Q: Which surface of the target does this binder cover? The target is an Asp23/Gls24 family protein from Anaerococcus, and the binder is a 72-residue minibinder.

Target sequence: MANNFRNGQVRIANEILDQLAIRASEEINGVHTPQANDNKLNISQNGPKSTVSQVDGKLHVNLIVNLDKNVNVKKTVKDIQENVVRVIESMTGLRVSRVNVDVPKLVF

Starting binder: SKEAEERIAKLMAFLNKLVDEGLFERTPVPAEDATRAPEEAPAAGEHVLALLPARNKKGEPVYIFFKLLPNQ

Folding the sequences together gives this model.
Amino acid sequence: MANNFRNGQVRIANEILDQLAIRASEEINGVHTPQANDNKLNISQNGPKSTVSQVDGKLHVNLIVNLDKNVNVKKTVKDIQENVVRVIESMTGLRVSRVNVDVPKLVF
Amino acid sequence: SKEAEERIAKLMAFLNKLVDEGLFERTPVPAEDATRAPEEAPAAGEHVLALLPARNKKGEPVYIFFKLLPNQ
Repeated sequence: MANNFRNGQVRIANEILDQLAIRASEEINGVHTPQANDNKLNISQNGPKSTVSQVDGKLHVNLIVNLDKNVNVKKTVKDIQENVVRVIESMTGLRVSRVNVDVPKLVF
Repeated sequence: SKEAEERIAKLMAFLNKLVDEGLFERTPVPAEDATRAPEEAPAAGEHVLALLPARNKKGEPVYIFFKLLPNQ
């Protein structure tokens, strides 16, 4: 499904929004970012993963990230959430109503 | 509007970075083709993920298609 800006001449698919969310999460210190050698969109075998959906005209972002074992998890998740909202809204004008962050493991 | 233009510029820069990283390719298309939705995708197995307005070197309006590149 493609998301459209209100501008009418810009069309952007959810896969691009996924990449925005992934890159925004990678800006936060402590987020594990393995090497990506593939040209696949939205496929990061060892780095952050994102699924973006649109509910009632607003975006819901579901992230799966691994964090460095030495970070404050609660603060780092909050920083991720805030930066993801900021990046997506500033670049697209779309509103983000939810950012869920799942941290399955800490990387030693 | 100015805000919309700034958003388009930021988004263009982001998408160009993804092209530089090998995730997408970009294809300029004359503005007339962009106002009429293509009847068919440019090629089977290719997905057009973004369409952004731009200008070519002569200053003529075009639209930039960003397509997902297939796996290596």

A: It covers an extended loop near the target's N-terminus, the helix that follows, and the end of a later helix. The binder's first helix lies across this surface, while its second strand runs along the loop. All structures and binding changes here are computed predictions, with nothing measured. Each design is compared with the baseline, the best design so far.

Q: Does the binder mutation Y63→H reduce affinity for the target?

A: No, predicted affinity stays about the same, and the baseline stands. Y63, on the binder's third strand, rests against target Q9, which the smaller histidine only grazes. That contact seems to contribute little.

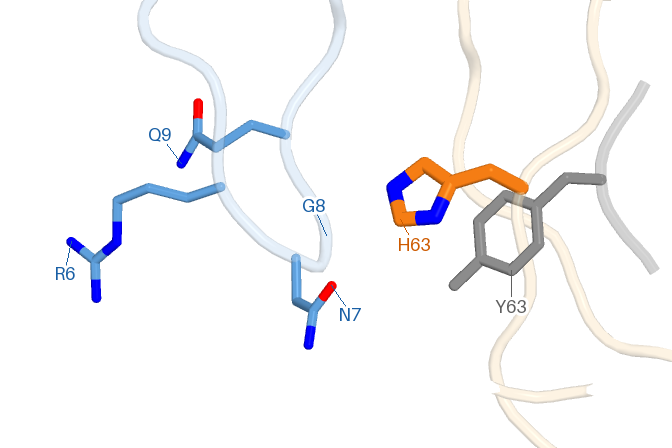
Binder mutation Y63→H, with the old side chain in gray, the new one in orange, and target R6, N7, G8 and Q9 in blue. Throughout, dashed lines are the polar contacts of just the one model drawn; some don't hold up in repeat predictions, and the text doesn't count them.

Q: If K17→E were the only difference from the baseline, would binding remain the same?

A: Yes, it is predicted to stay much the same, so K17 remains. This first-helix lysine hardly reaches target R23, which is also positive. Glutamate forms a salt bridge with R23, and the binder shifts on the target. The cost of drawing both charges out of water may offset their attraction.

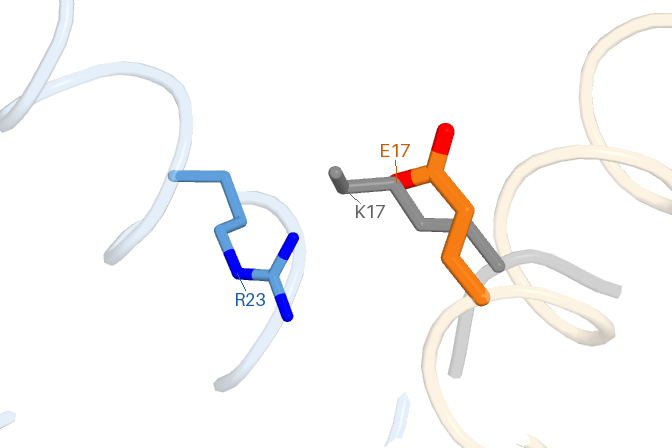
Binder mutation K17→E with target R23.

Q: Does the F14→K design enhance binding?

A: No, it reduces predicted binding and is dropped. F14, on the first helix, lies against target Q19, L20, R23 and M91. With lysine, the binder cannot be placed with confidence. A charged tip probably suits the greasy side chains of L20 and M91 poorly.

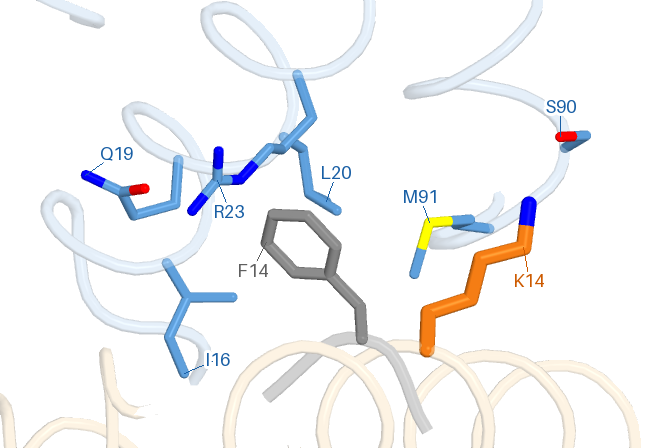
Binder mutation F14→K with target Q19, L20, R23 and M91.

Q: Where does I8→V stand relative to the baseline?

A: About level in predicted binding, and it is not kept. I8, on the first helix, touches target V10, while the shorter valine has no consistent partner. The binder shifts, and its Y63 leaves target Q9. Neither lost contact appears essential.

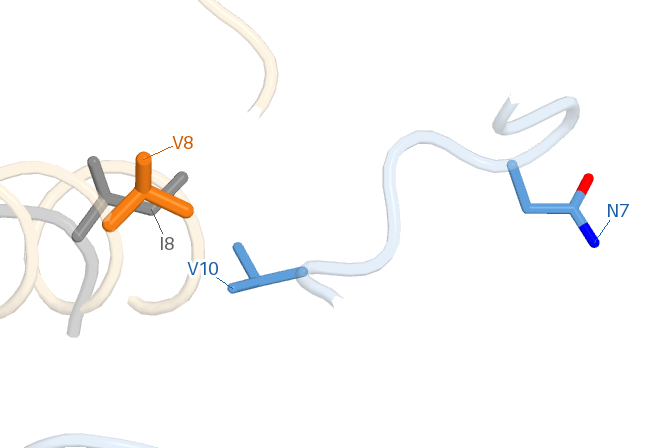
Binder mutation I8→V with target N7 and V10.

Q: Does L15→I lower affinity?

A: No, modelled affinity is about unchanged, and leucine stays. Either side chain reaches from the first helix to target I16. As the binder resettles, its F24 meets target E15, while its L49 loses target I16 and its Y63 loses target Q9. A differently branched hydrophobic residue seems acceptable here.

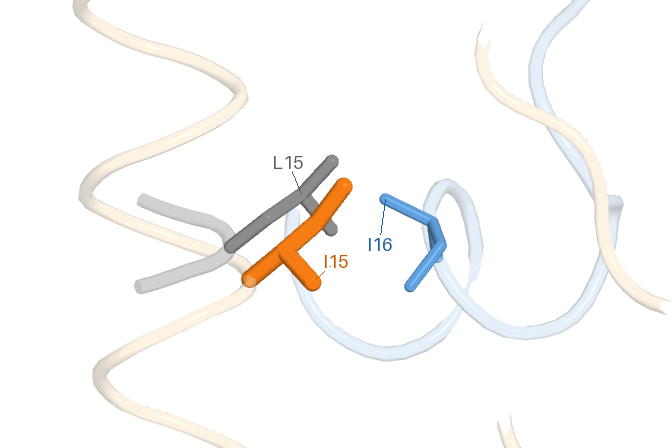
Binder mutation L15→I with target I16.

Q: With A4→I as the only change, would binding stay the same?

A: Yes, roughly, according to the prediction, so the baseline holds. Neither residue at this early first-helix position keeps contact with the target, so the added bulk probably has nothing to grip. Binder L49 also loses its packing against target A13, at no evident cost.

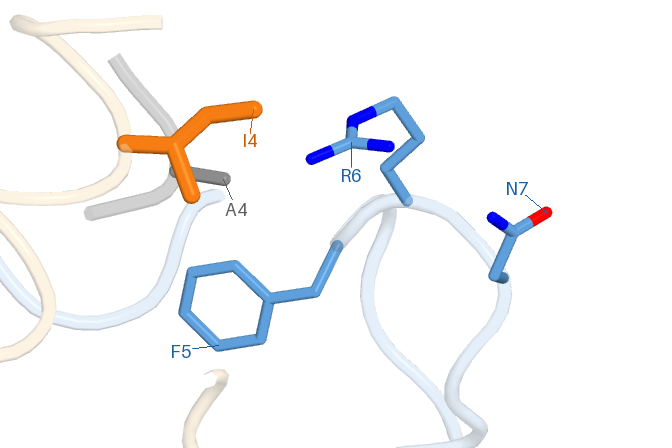
Binder mutation A4→I with target F5, R6 and N7.

Q: Does L15→H strengthen binding?

A: No, predicted binding weakens, and L15 is retained. Leucine covers target I16, whereas the histidine design has no reliable placement to inspect. Since isoleucine is tolerated, the likely problem is a polar ring facing a hydrocarbon side chain.

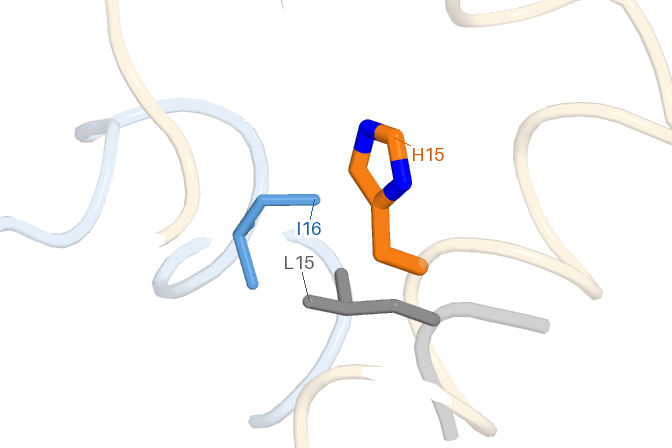
Binder mutation L15→H with target I16.

Q: How does F24→Y compare with the baseline?

A: It is about level in predicted binding and is not adopted. F24, on the first strand, touches target I16. Tyrosine keeps that contact and adds packing and a hydrogen bond with target E15, as the binder shifts. That bond may merely replace ones both groups make with water.

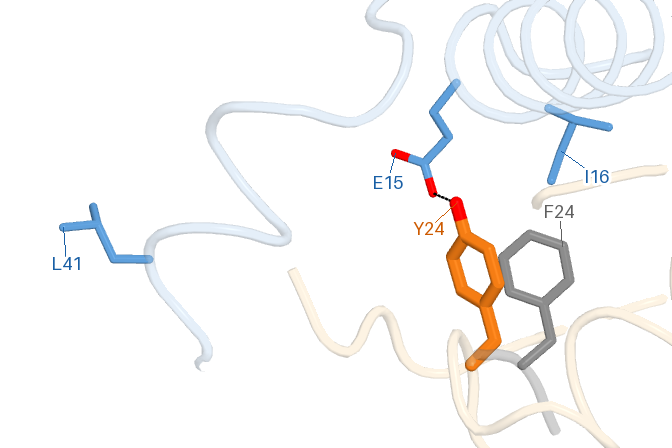
Binder mutation F24→Y with target E15, I16 and L41.

Q: Does F14→L reduce affinity?

A: Yes, predicted affinity falls, so F14 stays. In place of the ring's fit against target Q19, L20, R23 and M91, no dependable arrangement emerges. Both leucine and lysine fall short, suggesting that this patch needs the breadth or flatness of a ring as well as hydrophobicity.

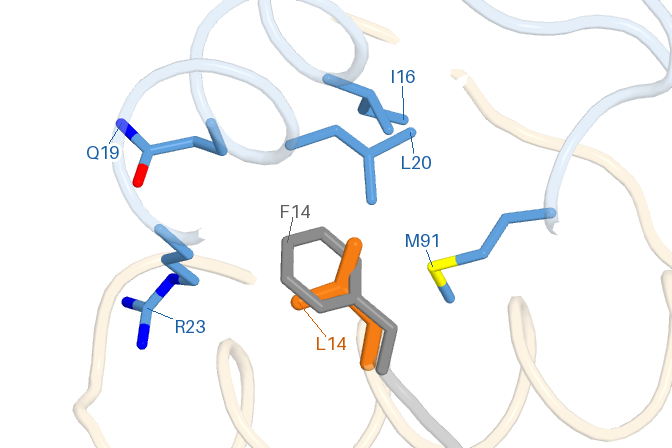
Binder mutation F14→L with target Q19, L20, R23 and M91.

Q: If only L51→I is introduced, does binding remain the same?

A: No, predicted binding increases greatly, and this becomes the baseline. Both residues, on the second strand, lie against target R11 and share a backbone hydrogen bond with it. The differences lie elsewhere: binder A50 meets target I12 as binder L11 loses it, and binder Y63 moves from target Q9 to F5. Isoleucine branches next to the backbone and favors extended strands, so it may steady the pairing with the target loop. The contacts alone do not explain so large a gain.

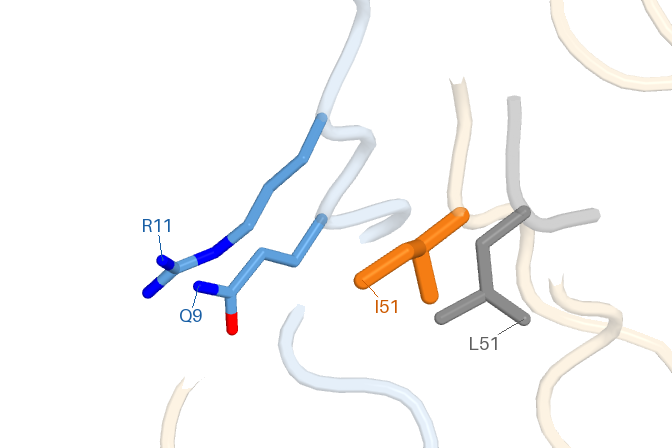
Binder mutation L51→I with target Q9 and R11.

Q: Does adding P38→L enhance binding?

A: Yes, it enhances predicted binding and is carried forward with I51. Proline, in the second helix, touches target R11, whereas leucine in this design touches target F5. Leucine offers more hydrophobic surface and restores a backbone NH, so either packing or a more regular helix could account for the gain.

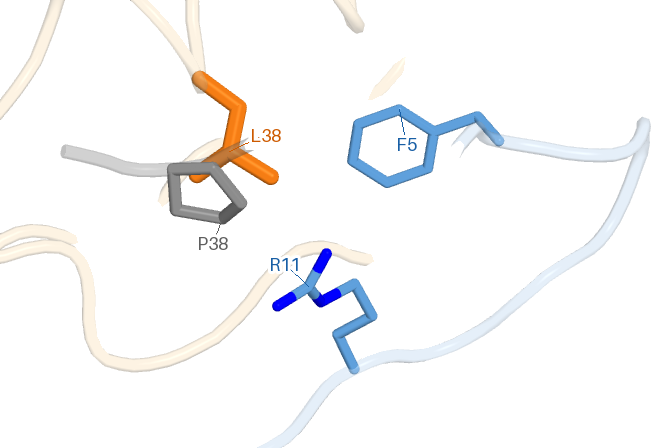
Binder mutation P38→L with target F5 and R11.

Q: Where does F24→L stand against that baseline?

A: Ahead in predicted binding, so it joins I51 and L38. Leucine only brushes target I16, where the ring sits snugly. Meanwhile binder L23 gains contact with target K40 and binder L68 with target L41, though binder L18 leaves target Q19. With phenylalanine and tyrosine performing alike earlier, removing the bulky ring may let the binder settle toward the loop carrying K40 and L41.

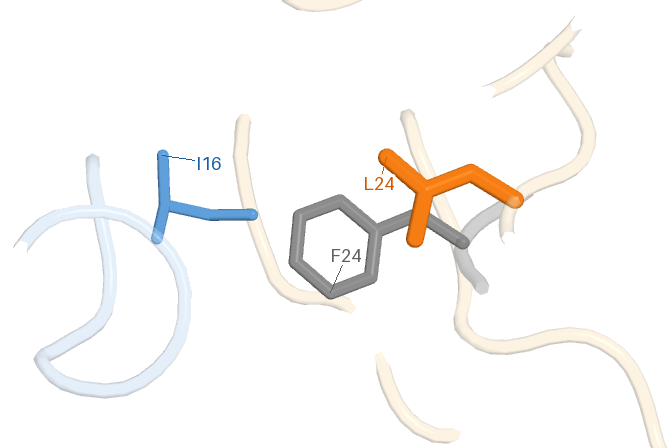
Binder mutation F24→L with target I16.

Q: Does E21→D lower affinity?

A: Yes, computed affinity drops, and E21 is kept. This first-helix glutamate forms a salt bridge with target R23. Aspartate has the same charge but is a carbon shorter, and scarcely reaches target R23 or N39. Binder K10 gains contact with target M91, binder Q72 hydrogen bonds to the backbone of target N39, and binder K17 no longer sits close to R23's like charge. These changes apparently fail to make up for the bridge.

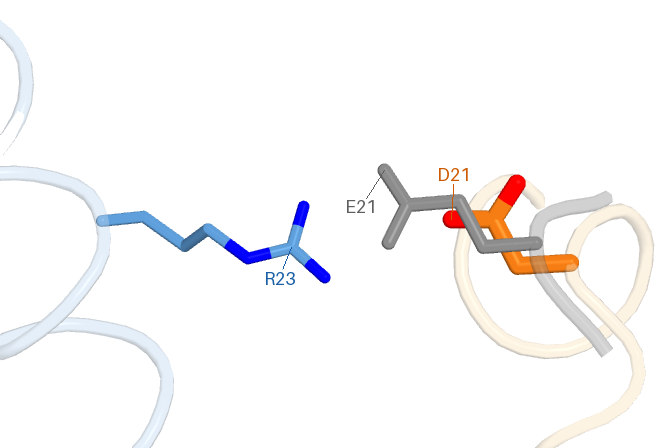
Binder mutation E21→D with target R23.

Q: Would binding stay the same with L11→F as the sole difference?

A: No, it is predicted to decrease, so leucine remains. In the current baseline, L11 on the first helix again touches target I12. Phenylalanine reaches target I12, I16, M91 and T92, and binder L18 regains target Q19. The wider contact does not explain the loss, though the ring may crowd a space better sized for leucine.

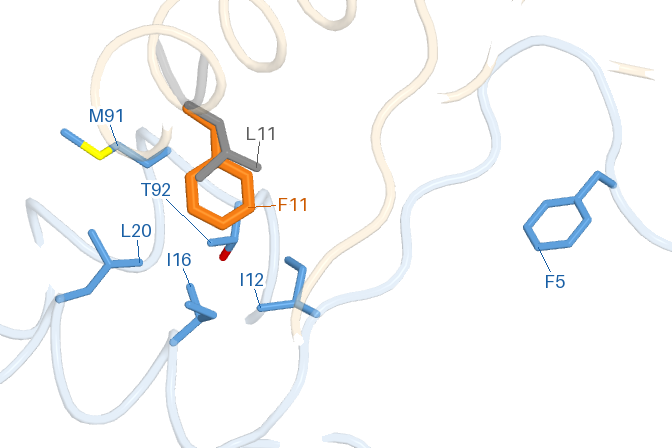
Binder mutation L11→F with target I12, I16, M91 and T92.

Q: Does L49→V improve binding?

A: No, predicted binding is essentially unaltered, and the baseline stands. Both residues, on the second strand, make a backbone hydrogen bond with target A13 and nestle against A13, E15 and I16. Binder H47 adds a hydrogen bond to target E15 without clear benefit. Valine seems large enough to do the same job.

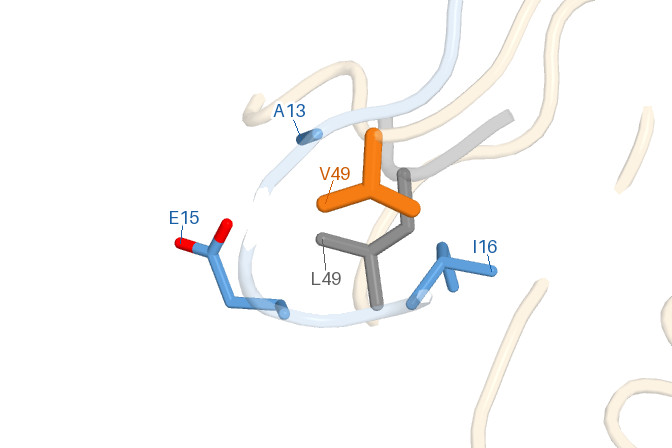
Binder mutation L49→V with target A13, E15 and I16.

Q: Where does L23→Y rank against the baseline?

A: About level in predicted binding, so it is left out. Leucine, in a binder loop, touches target N39 and K40, while tyrosine touches K40 and L41. This looks like an even trade along the target loop.

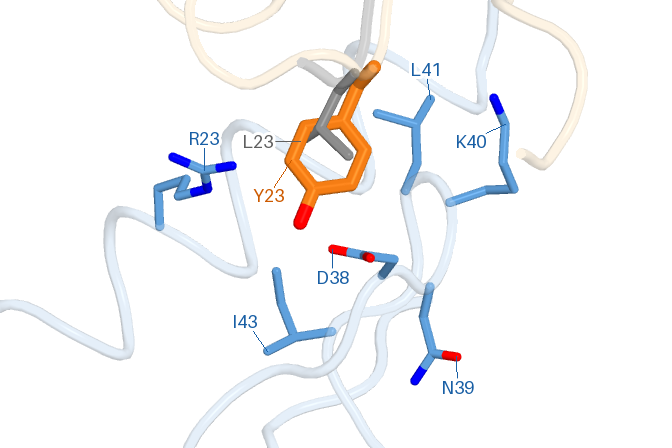
Binder mutation L23→Y with target N39, K40 and L41.

Q: Which design ranks highest overall?

A: The one combining F24→L, P38→L and L51→I, which is predicted to bind far better than the start and has a confidently modelled interface.

Its sequence is: SKEAEERIAKLMAFLNKLVDEGLLERTPVPAEDATRALEEAPAAGEHVLAILPARNKKGEPVYIFFKLLPNQ

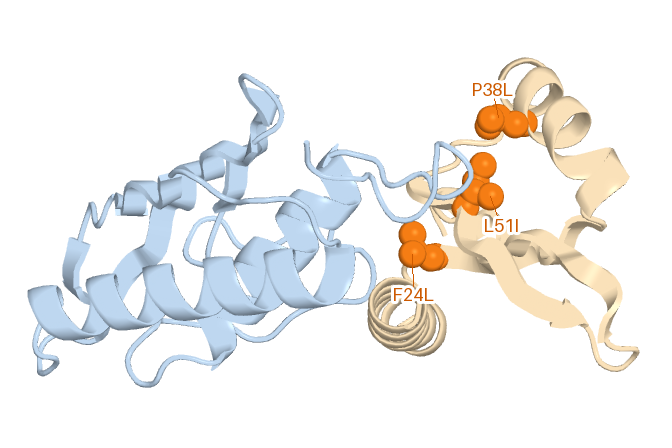
The final complex, with the target in pale blue, the binder in pale orange, and binder L24, L38 and I51 as orange spheres.

Q: What does this target want from a binder?

A: The predictions favor a strand paired with the backbone of target R11 and A13, beside a helix with a hydrophobic face. On that binder strand, they prefer isoleucine at 51 and accept leucine or valine at 49. On the helix, they favor leucine at 11 against target I12, phenylalanine at 14 against target Q19, L20 and R23, leucine or isoleucine at 15 against target I16, and glutamate at 21, long enough to reach target R23.

Elsewhere on the binder, they favor leucine over an aromatic ring at 24, and leucine over proline at 38. The partner of L38 is uncertain, since the final model places it against target R11 rather than F5.

They argue against lysine or leucine at binder position 14, histidine at 15, phenylalanine at 11 and aspartate at 21. Extra polar contacts to target E15 or R23 bring no clear predicted gain, so side-chain shape and reach appear to matter more than simply adding contacts.